Scientist: What is the target?

Colleague: Ktr system potassium uptake protein A from Oceanospirillales, possibly just one domain. The site is an exposed strand with neighboring helices and loops.

Scientist: Here is the target sequence: MKRNRIAVIGLGRFGQALATEAQKNSIEVLAIDRNESLVNDIADQVSEAIIADCTNPKAISAIDWQQFSTVIVAIGSDIKNSMMAVILLQEAGVKNLWCKVQDRYHAALVSRMGVQKVISPEEEMGRRAGRHLRHPDMLQQMQLTENQYVAEIKIVNIVEQRSFMSTIKSQDLILLAIKLKKQTEFEMAREIPSRFYPGDKVLVMSKTREGFTWPTLLS

And the starting 68-residue minibinder: MERADPSKLSVDRNGKPRNLFADVEVVALLSDDGRETIYLARFLDTGATYTVRVFRTRSGRRISSIES

Modelled complex:
Amino acid sequence: MKRNRIAVIGLGRFGQALATEAQKNSIEVLAIDRNESLVNDIADQVSEAIIADCTNPKAISAIDWQQFSTVIVAIGSDIKNSMMAVILLQEAGVKNLWCKVQDRYHAALVSRMGVQKVISPEEEMGRRAGRHLRHPDMLQQMQLTENQYVAEIKIVNIVEQRSFMSTIKSQDLILLAIKLKKQTEFEMAREIPSRFYPGDKVLVMSKTREGFTWPTLLS
Amino acid sequence: MERADPSKLSVDRNGKPRNLFADVEVVALLSDDGRETIYLARFLDTGATYTVRVFRTRSGRRISSIES
């Protein structure tokens, strides 16, 4: 029976966070870095930790990579070392490679090399932060299907029911649930209060990620 | 000279041996000075050798370092 085991190469901030989070979720983790200090820092938080330079063919050849379901190359800003590690791991027969990339050029290179997953964490989080600046009252958003998004919106002004429902209708939204400030849980939107107050929250469904500017009377 | 069990090259955080290394044999214990142990390992397919340094962190966790 195969166990869910992964290897994480590169223990900078991303690699360390990935390794410890995976271990917290009952995945057996081998953490690898050439820097002894980084390996020592993570050693008690993962299943195994070793010091190795994964740009060195001898180091790659010494490890039995077939025991890992996924190998993640999270080597820092040095694109050359990242690509060398990917090449050596592919030659060692690793089938499921993930690679952290620093920029679009690095992403293009490793994608052409055929890695199974490209991770661009700085770009992804930067884009997410930019969208949040446009919609600061949108607390969470989840995409359900290509054309369906669910968003949690915080009420920041006093809003009369008529104005609220007019906004919902004009923006082609569906009101799913309401959580009044004093409540602990969302409830289905069967009874709409005559007025919303700051701190109330609503759950709405929309057809677009950015298809509405949340009205100022709600933001 | 005595050959060491490859599983002695690494242990998990519970101290249990793990066979992390593949297609190698440990051919010699080169040194053991109480701080660290150094093994000579050989690739089974090529016969090329490398060393593995094993030491303990401050918390007592065993760490392996693959040397050239």

Colleague: Nothing here has been made or tested; structures and outcomes alike are computed. Each step edits the parent, the best binder so far.

Scientist: Up, down or flat: binding after N19R, I63A and S64E?

Colleague: Far down, as predicted, with no reliable pose. Binder I63 rests against target V39, A49 and I51, S64 pairs backbones with I51, and N19 grazes Q67. Alanine may leave that hydrophobic patch uncovered, but the edits cannot be separated.

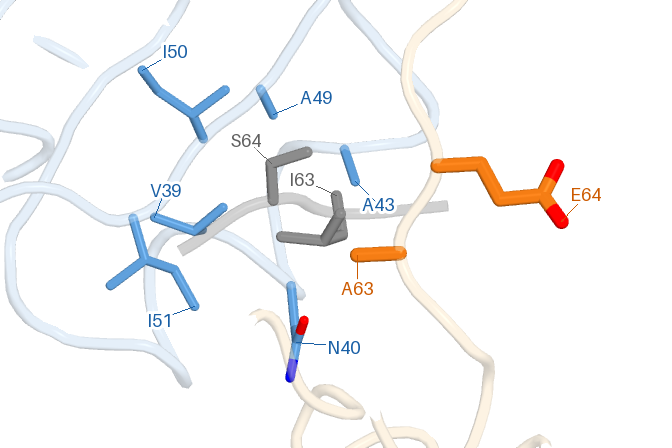
I63A and S64E, overlaid on the parent's pose near target V39, A49 and I51, with old side chains gray, new ones orange and target residues blue. These views use one predicted model apiece and draw its polar contacts as dashes; only those that persist from model to model count as bonds in the text.

Scientist: Is A48E likely to gain or lose affinity?

Colleague: Neither; predicted affinity holds. The alanine has no steady partner, whereas glutamate forms a salt bridge with target K58. Binder I63 loses target V39, however, and an exposed ion pair may earn little in water.

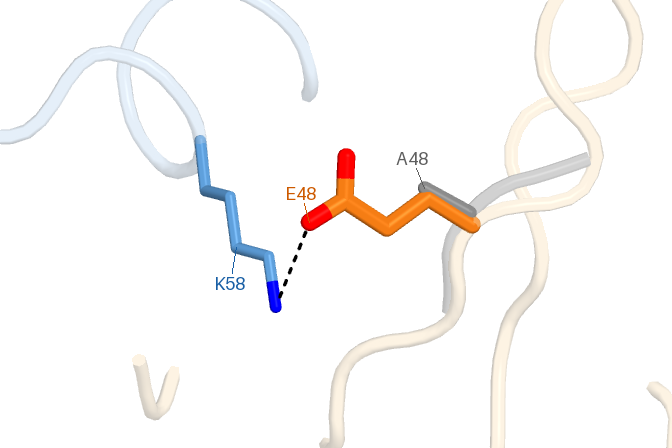
A48E beside target K58.

Scientist: What is the effect of F43N?

Colleague: Positive, in the prediction. Phenylalanine lies against target K58, S61 and A62; asparagine instead hydrogen-bonds to S61, including its backbone. A small amide seems to suit this polar spot, although binder T49 loses its bond to K58. F43N carries forward.

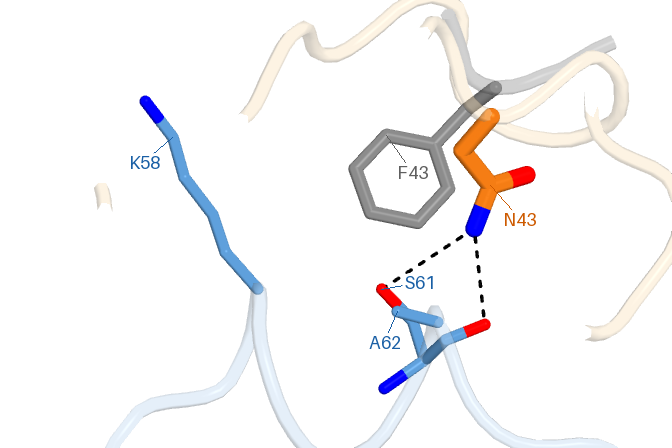
F43N with target K58, S61 and A62.

Scientist: Do L20V and A22P together bind better or worse?

Colleague: Much worse, as modelled. Binder L20 touches target L30, E48 and I50, and its backbone bonds to D64 and Q67; valine keeps only E48. Proline, lacking an amide hydrogen, loses the backbone bond to target A62. Binder N43 also loses a bond to S61. Either edit could unseat this loop.

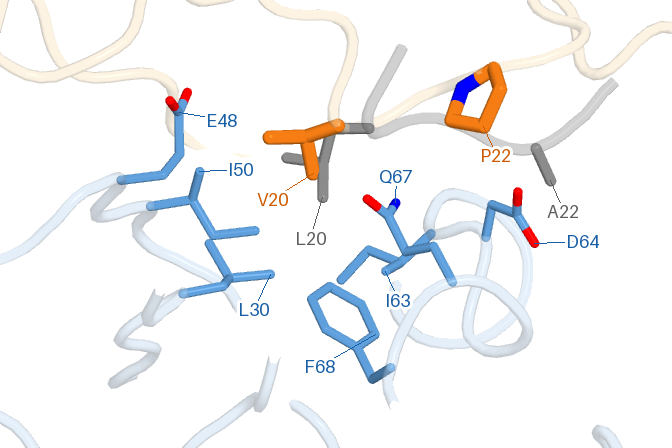
L20V and A22P near target L30, E48, I50, D64 and Q67.

Scientist: Does A48E with S68D bind less or more avidly?

Colleague: About equally, by prediction. Both old side chains only brush the target. Now binder E48 leans on target K58, while D68 bridges to that lysine and hydrogen-bonds to N56. The added contacts bring no clear benefit, so the parent stays.

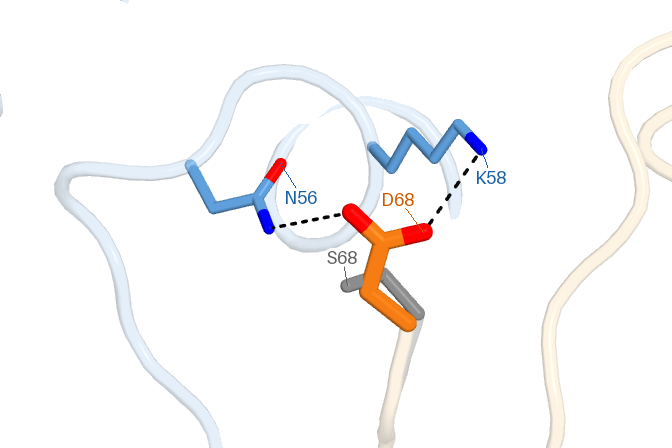
S68D with target N56 and K58.

Scientist: Does A48E alone strengthen, weaken or preserve this parent's binding?

Colleague: Preserves it, by this estimate. Glutamate lies against target K58 more fully than alanine, this time without a salt bridge.

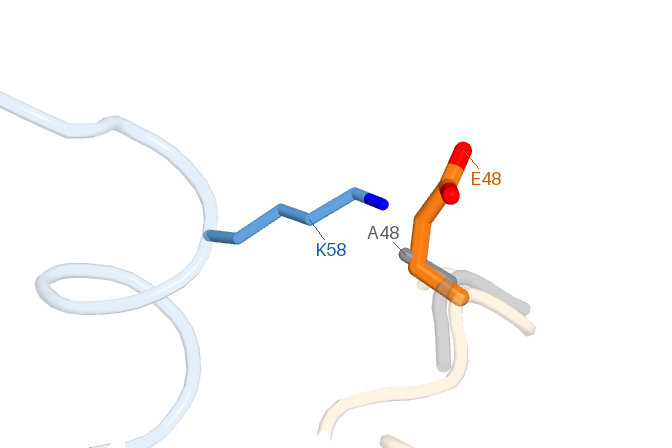
A48E next to target K58.

Scientist: Up, down or flat after F21L, S59K and R61W?

Colleague: Predicted binding falls steeply, and no dependable pose emerges. In the parent, F21 covers target A62, S59 bonds to D44, and R61 bonds to the backbones of A43, V46 and S47. Tryptophan cannot reproduce arginine's spread of hydrogen-bond donors, a plausible but unisolated cause.

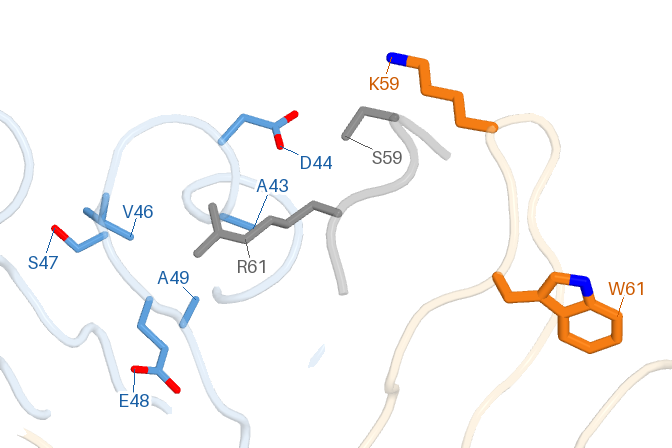
R61W and S59K, overlaid on the parent's pose near target A43, D44, V46 and S47.

Scientist: Would R53L with I66L gain or lose affinity?

Colleague: It is predicted to lose affinity. Leucine at 53 gives up the salt bridge to target E36 and finds no replacement. Binder L66 retains the backbone bond to target I51 and most packing, but loses A62. Lost charge pairing or altered shape could be responsible.

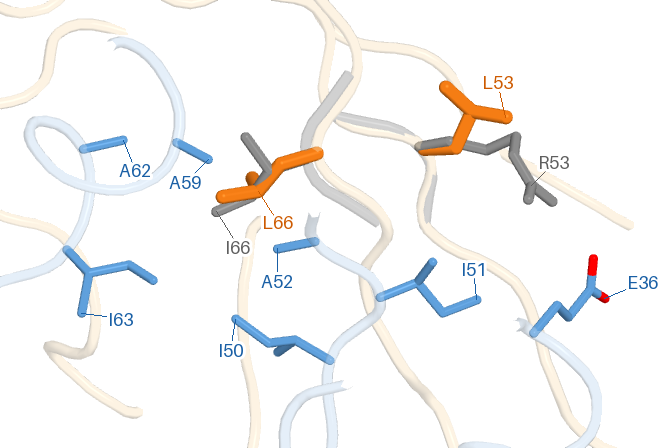
I66L and R53L with target E36, I51, A52, A59 and A62.

Scientist: What is the effect of V11F, L30R and S68D?

Colleague: Positive, as computed, and all carry forward. Binder D68 hydrogen-bonds to target N56, which serine only skims, and T49 regains its bond to K58. Position 11 still just grazes target E48, and 30 has no steady contact. S68D shows no gain alongside A48E, so it cannot simply take the credit.

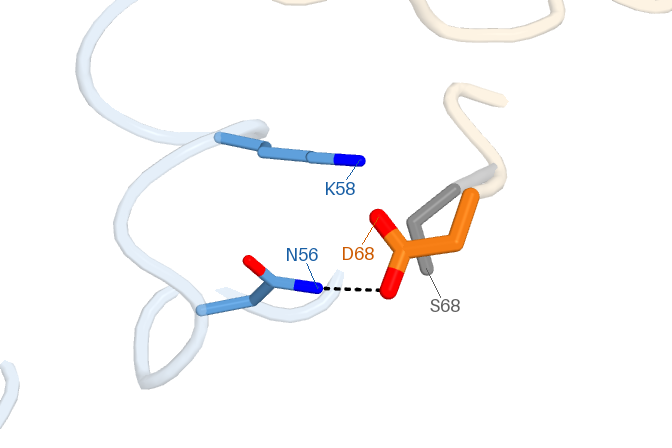
S68D near target N56 and K58.

Scientist: Better or worse with N43F, I66L and D68T?

Colleague: Far worse, the predictions say. Phenylalanine forfeits the bonds to target S61, and leucine loses target A52 and I63. Threonine keeps the N56 bond and adds packing. Binder F21 and Y50 gain contacts, while T49 loses one. The result fits the earlier preference for asparagine at 43, without isolating it.

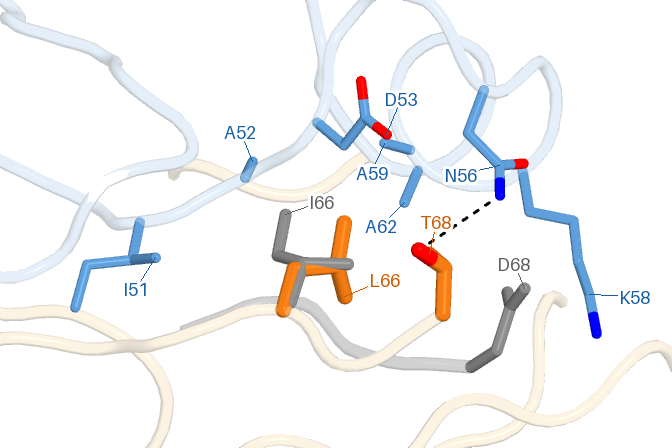
I66L and D68T with target I51, A52, N56 and A59.

Scientist: Less or more avid with D12L, T49E and S65I?

Colleague: Much less, by prediction, and the pose becomes uncertain. In the parent, D12 brushes target S47 and E48, T49's backbone bonds to K58, and S65 sits against I51. Isoleucine might crowd the paired strands, but no variant tests that alone.

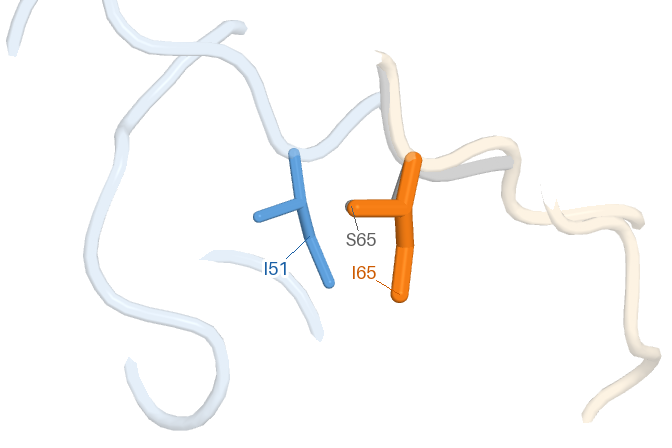
S65I beside target I51.

Scientist: Do A22Q and Y50E strengthen, weaken or preserve binding?

Colleague: They weaken it greatly, by this estimate. Glutamine keeps alanine's contacts with target A62 and D64. Glutamate at 50 touches target K58 instead of A62, and binder R18 loses its salt bridge to target E48. Removing the aromatic cover from A62 may be the cost.

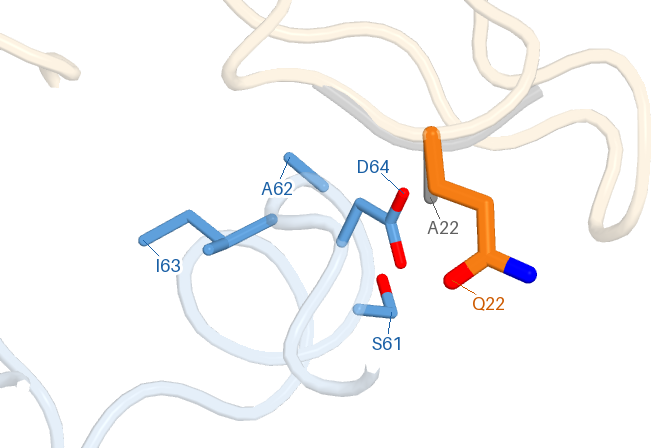
A22Q with target A62 and D64.

Scientist: Up, down or flat after F21Y, R53M and S59R?

Colleague: Sharply down, as modelled. Tyrosine keeps target A62 and adds I63, and arginine turns the hydrogen bond with target D44 into a salt bridge. But methionine abandons target E36, and binder R18 loses target E48. Both variants replacing R53 fare worse, suggesting its charge matters.

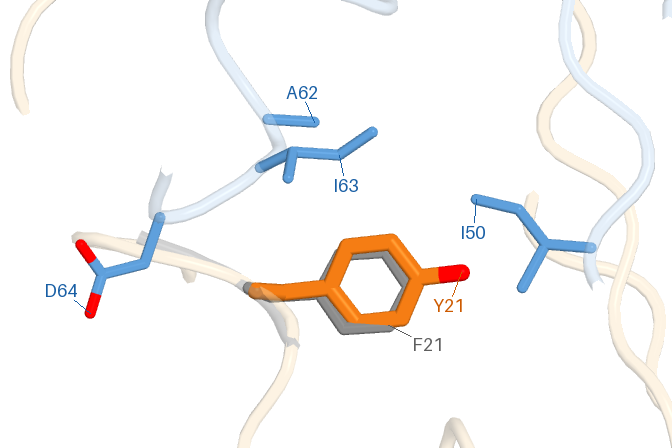
F21Y with target A62 and I63.

Scientist: On the present parent, does A48E gain or lose affinity?

Colleague: Neither is expected. Alanine already touches target K58, glutamate does likewise, and binder T49 loses its bond there.

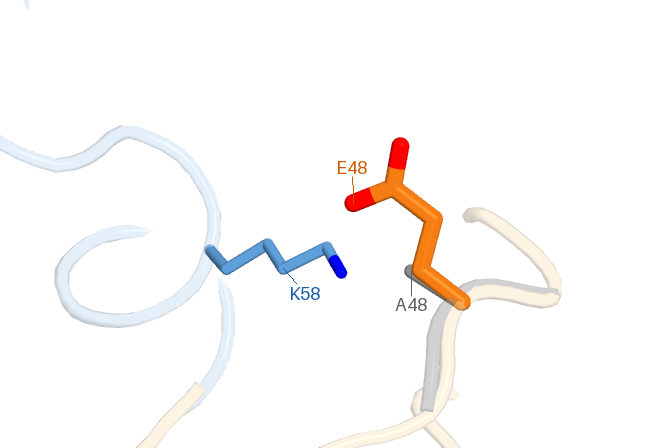
A48E alongside target K58.

Scientist: What is the effect of F21N, A48L and I63V?

Colleague: Strongly negative, in the prediction. Asparagine still touches target A62 and adds a backbone bond, leucine keeps K58, and valine settles on I51, which isoleucine only grazes here. But the pose shifts: binder N19 gains hydrogen bonds while R13 loses target S47 and R18 loses E28. Removing the ring at 21 may contribute.

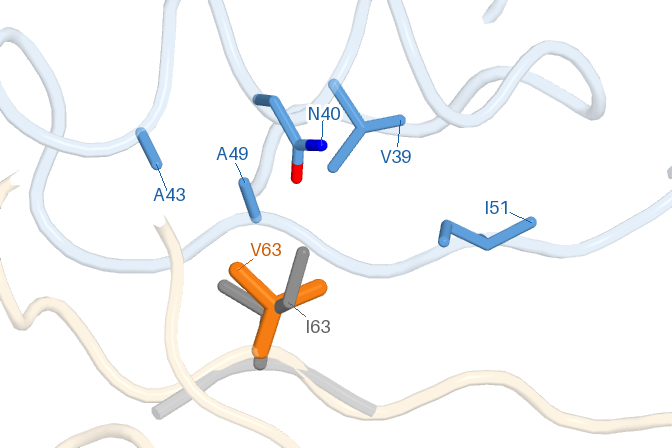
I63V near target V39, A49 and I51.

Scientist: Better or worse with S10A and A28L?

Colleague: Better, as predicted, and both carry forward. Neither position touches the target steadily, before or after, and binder A22 loses its packing against target D64. The contacts don't explain the gain; an effect on the binder's own fold is conceivable.

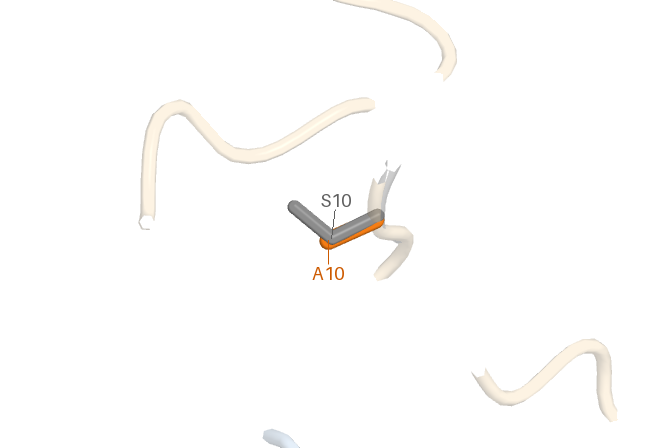
S10A, with no target residue close enough to draw.

Scientist: Does R58E bind less or more avidly?

Colleague: About equally, as computed, so the parent stays. Arginine's salt bridge to target D41 disappears and glutamate finds no partner, while binder I63 gains packing on target A49. That bridge appears dispensable.

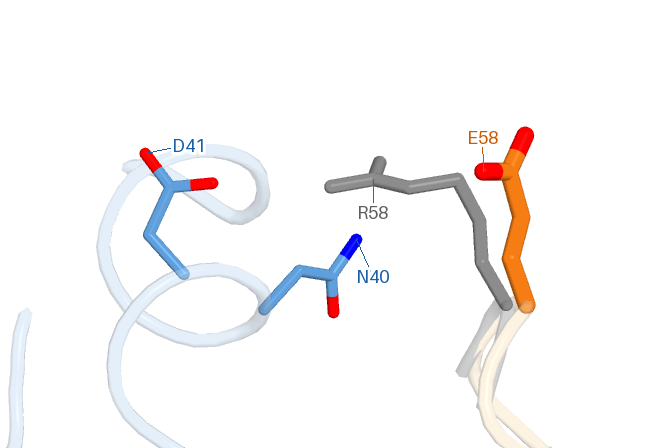
R58E near target N40 and D41.

Scientist: Which design is best overall?

Colleague: The one carrying S10A, V11F, A28L, L30R, F43N and S68D. It is predicted to bind far better than the start, with a confidently modelled interface: MERADPSKLAFDRNGKPRNLFADVEVVLLRSDDGRETIYLARNLDTGATYTVRVFRTRSGRRISSIED

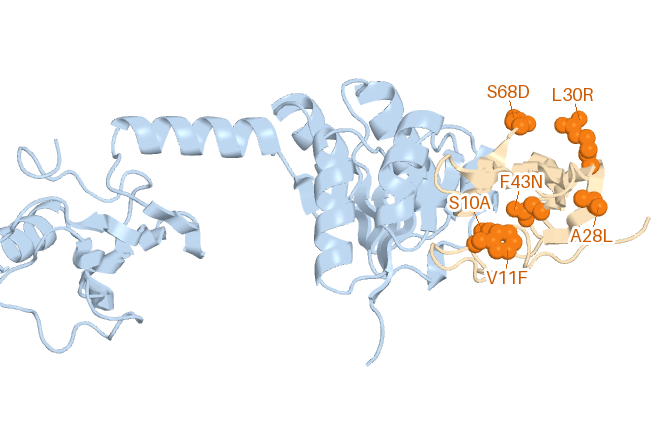
The final complex, target pale blue and binder pale orange, with side chains that differ from the start as orange spheres.

Scientist: What does this target want from a binder?

Colleague: The predictions favor backbone pairing with target I51 through binder S64 and I66, and with target D64 and A62 through L20 and A22. They favor hydrophobic side chains at binder 20, 63 and 66, and aromatics at 21 and 50 over target A62. Among polar contacts, they favor R53 for target E36, R61 for the backbone around V46, R18 for E28 and E48, and N43 for S61. Binder D68 fits beside target N56 and K58.

Only the preference at 43 is isolated; the rest are inferred from contacts and combined edits. Glutamate at binder 48 or 58 brings no predicted gain. The predictions argue against proline at 22, trimming the hydrophobic side chains, and replacing R53 or R61 with uncharged residues.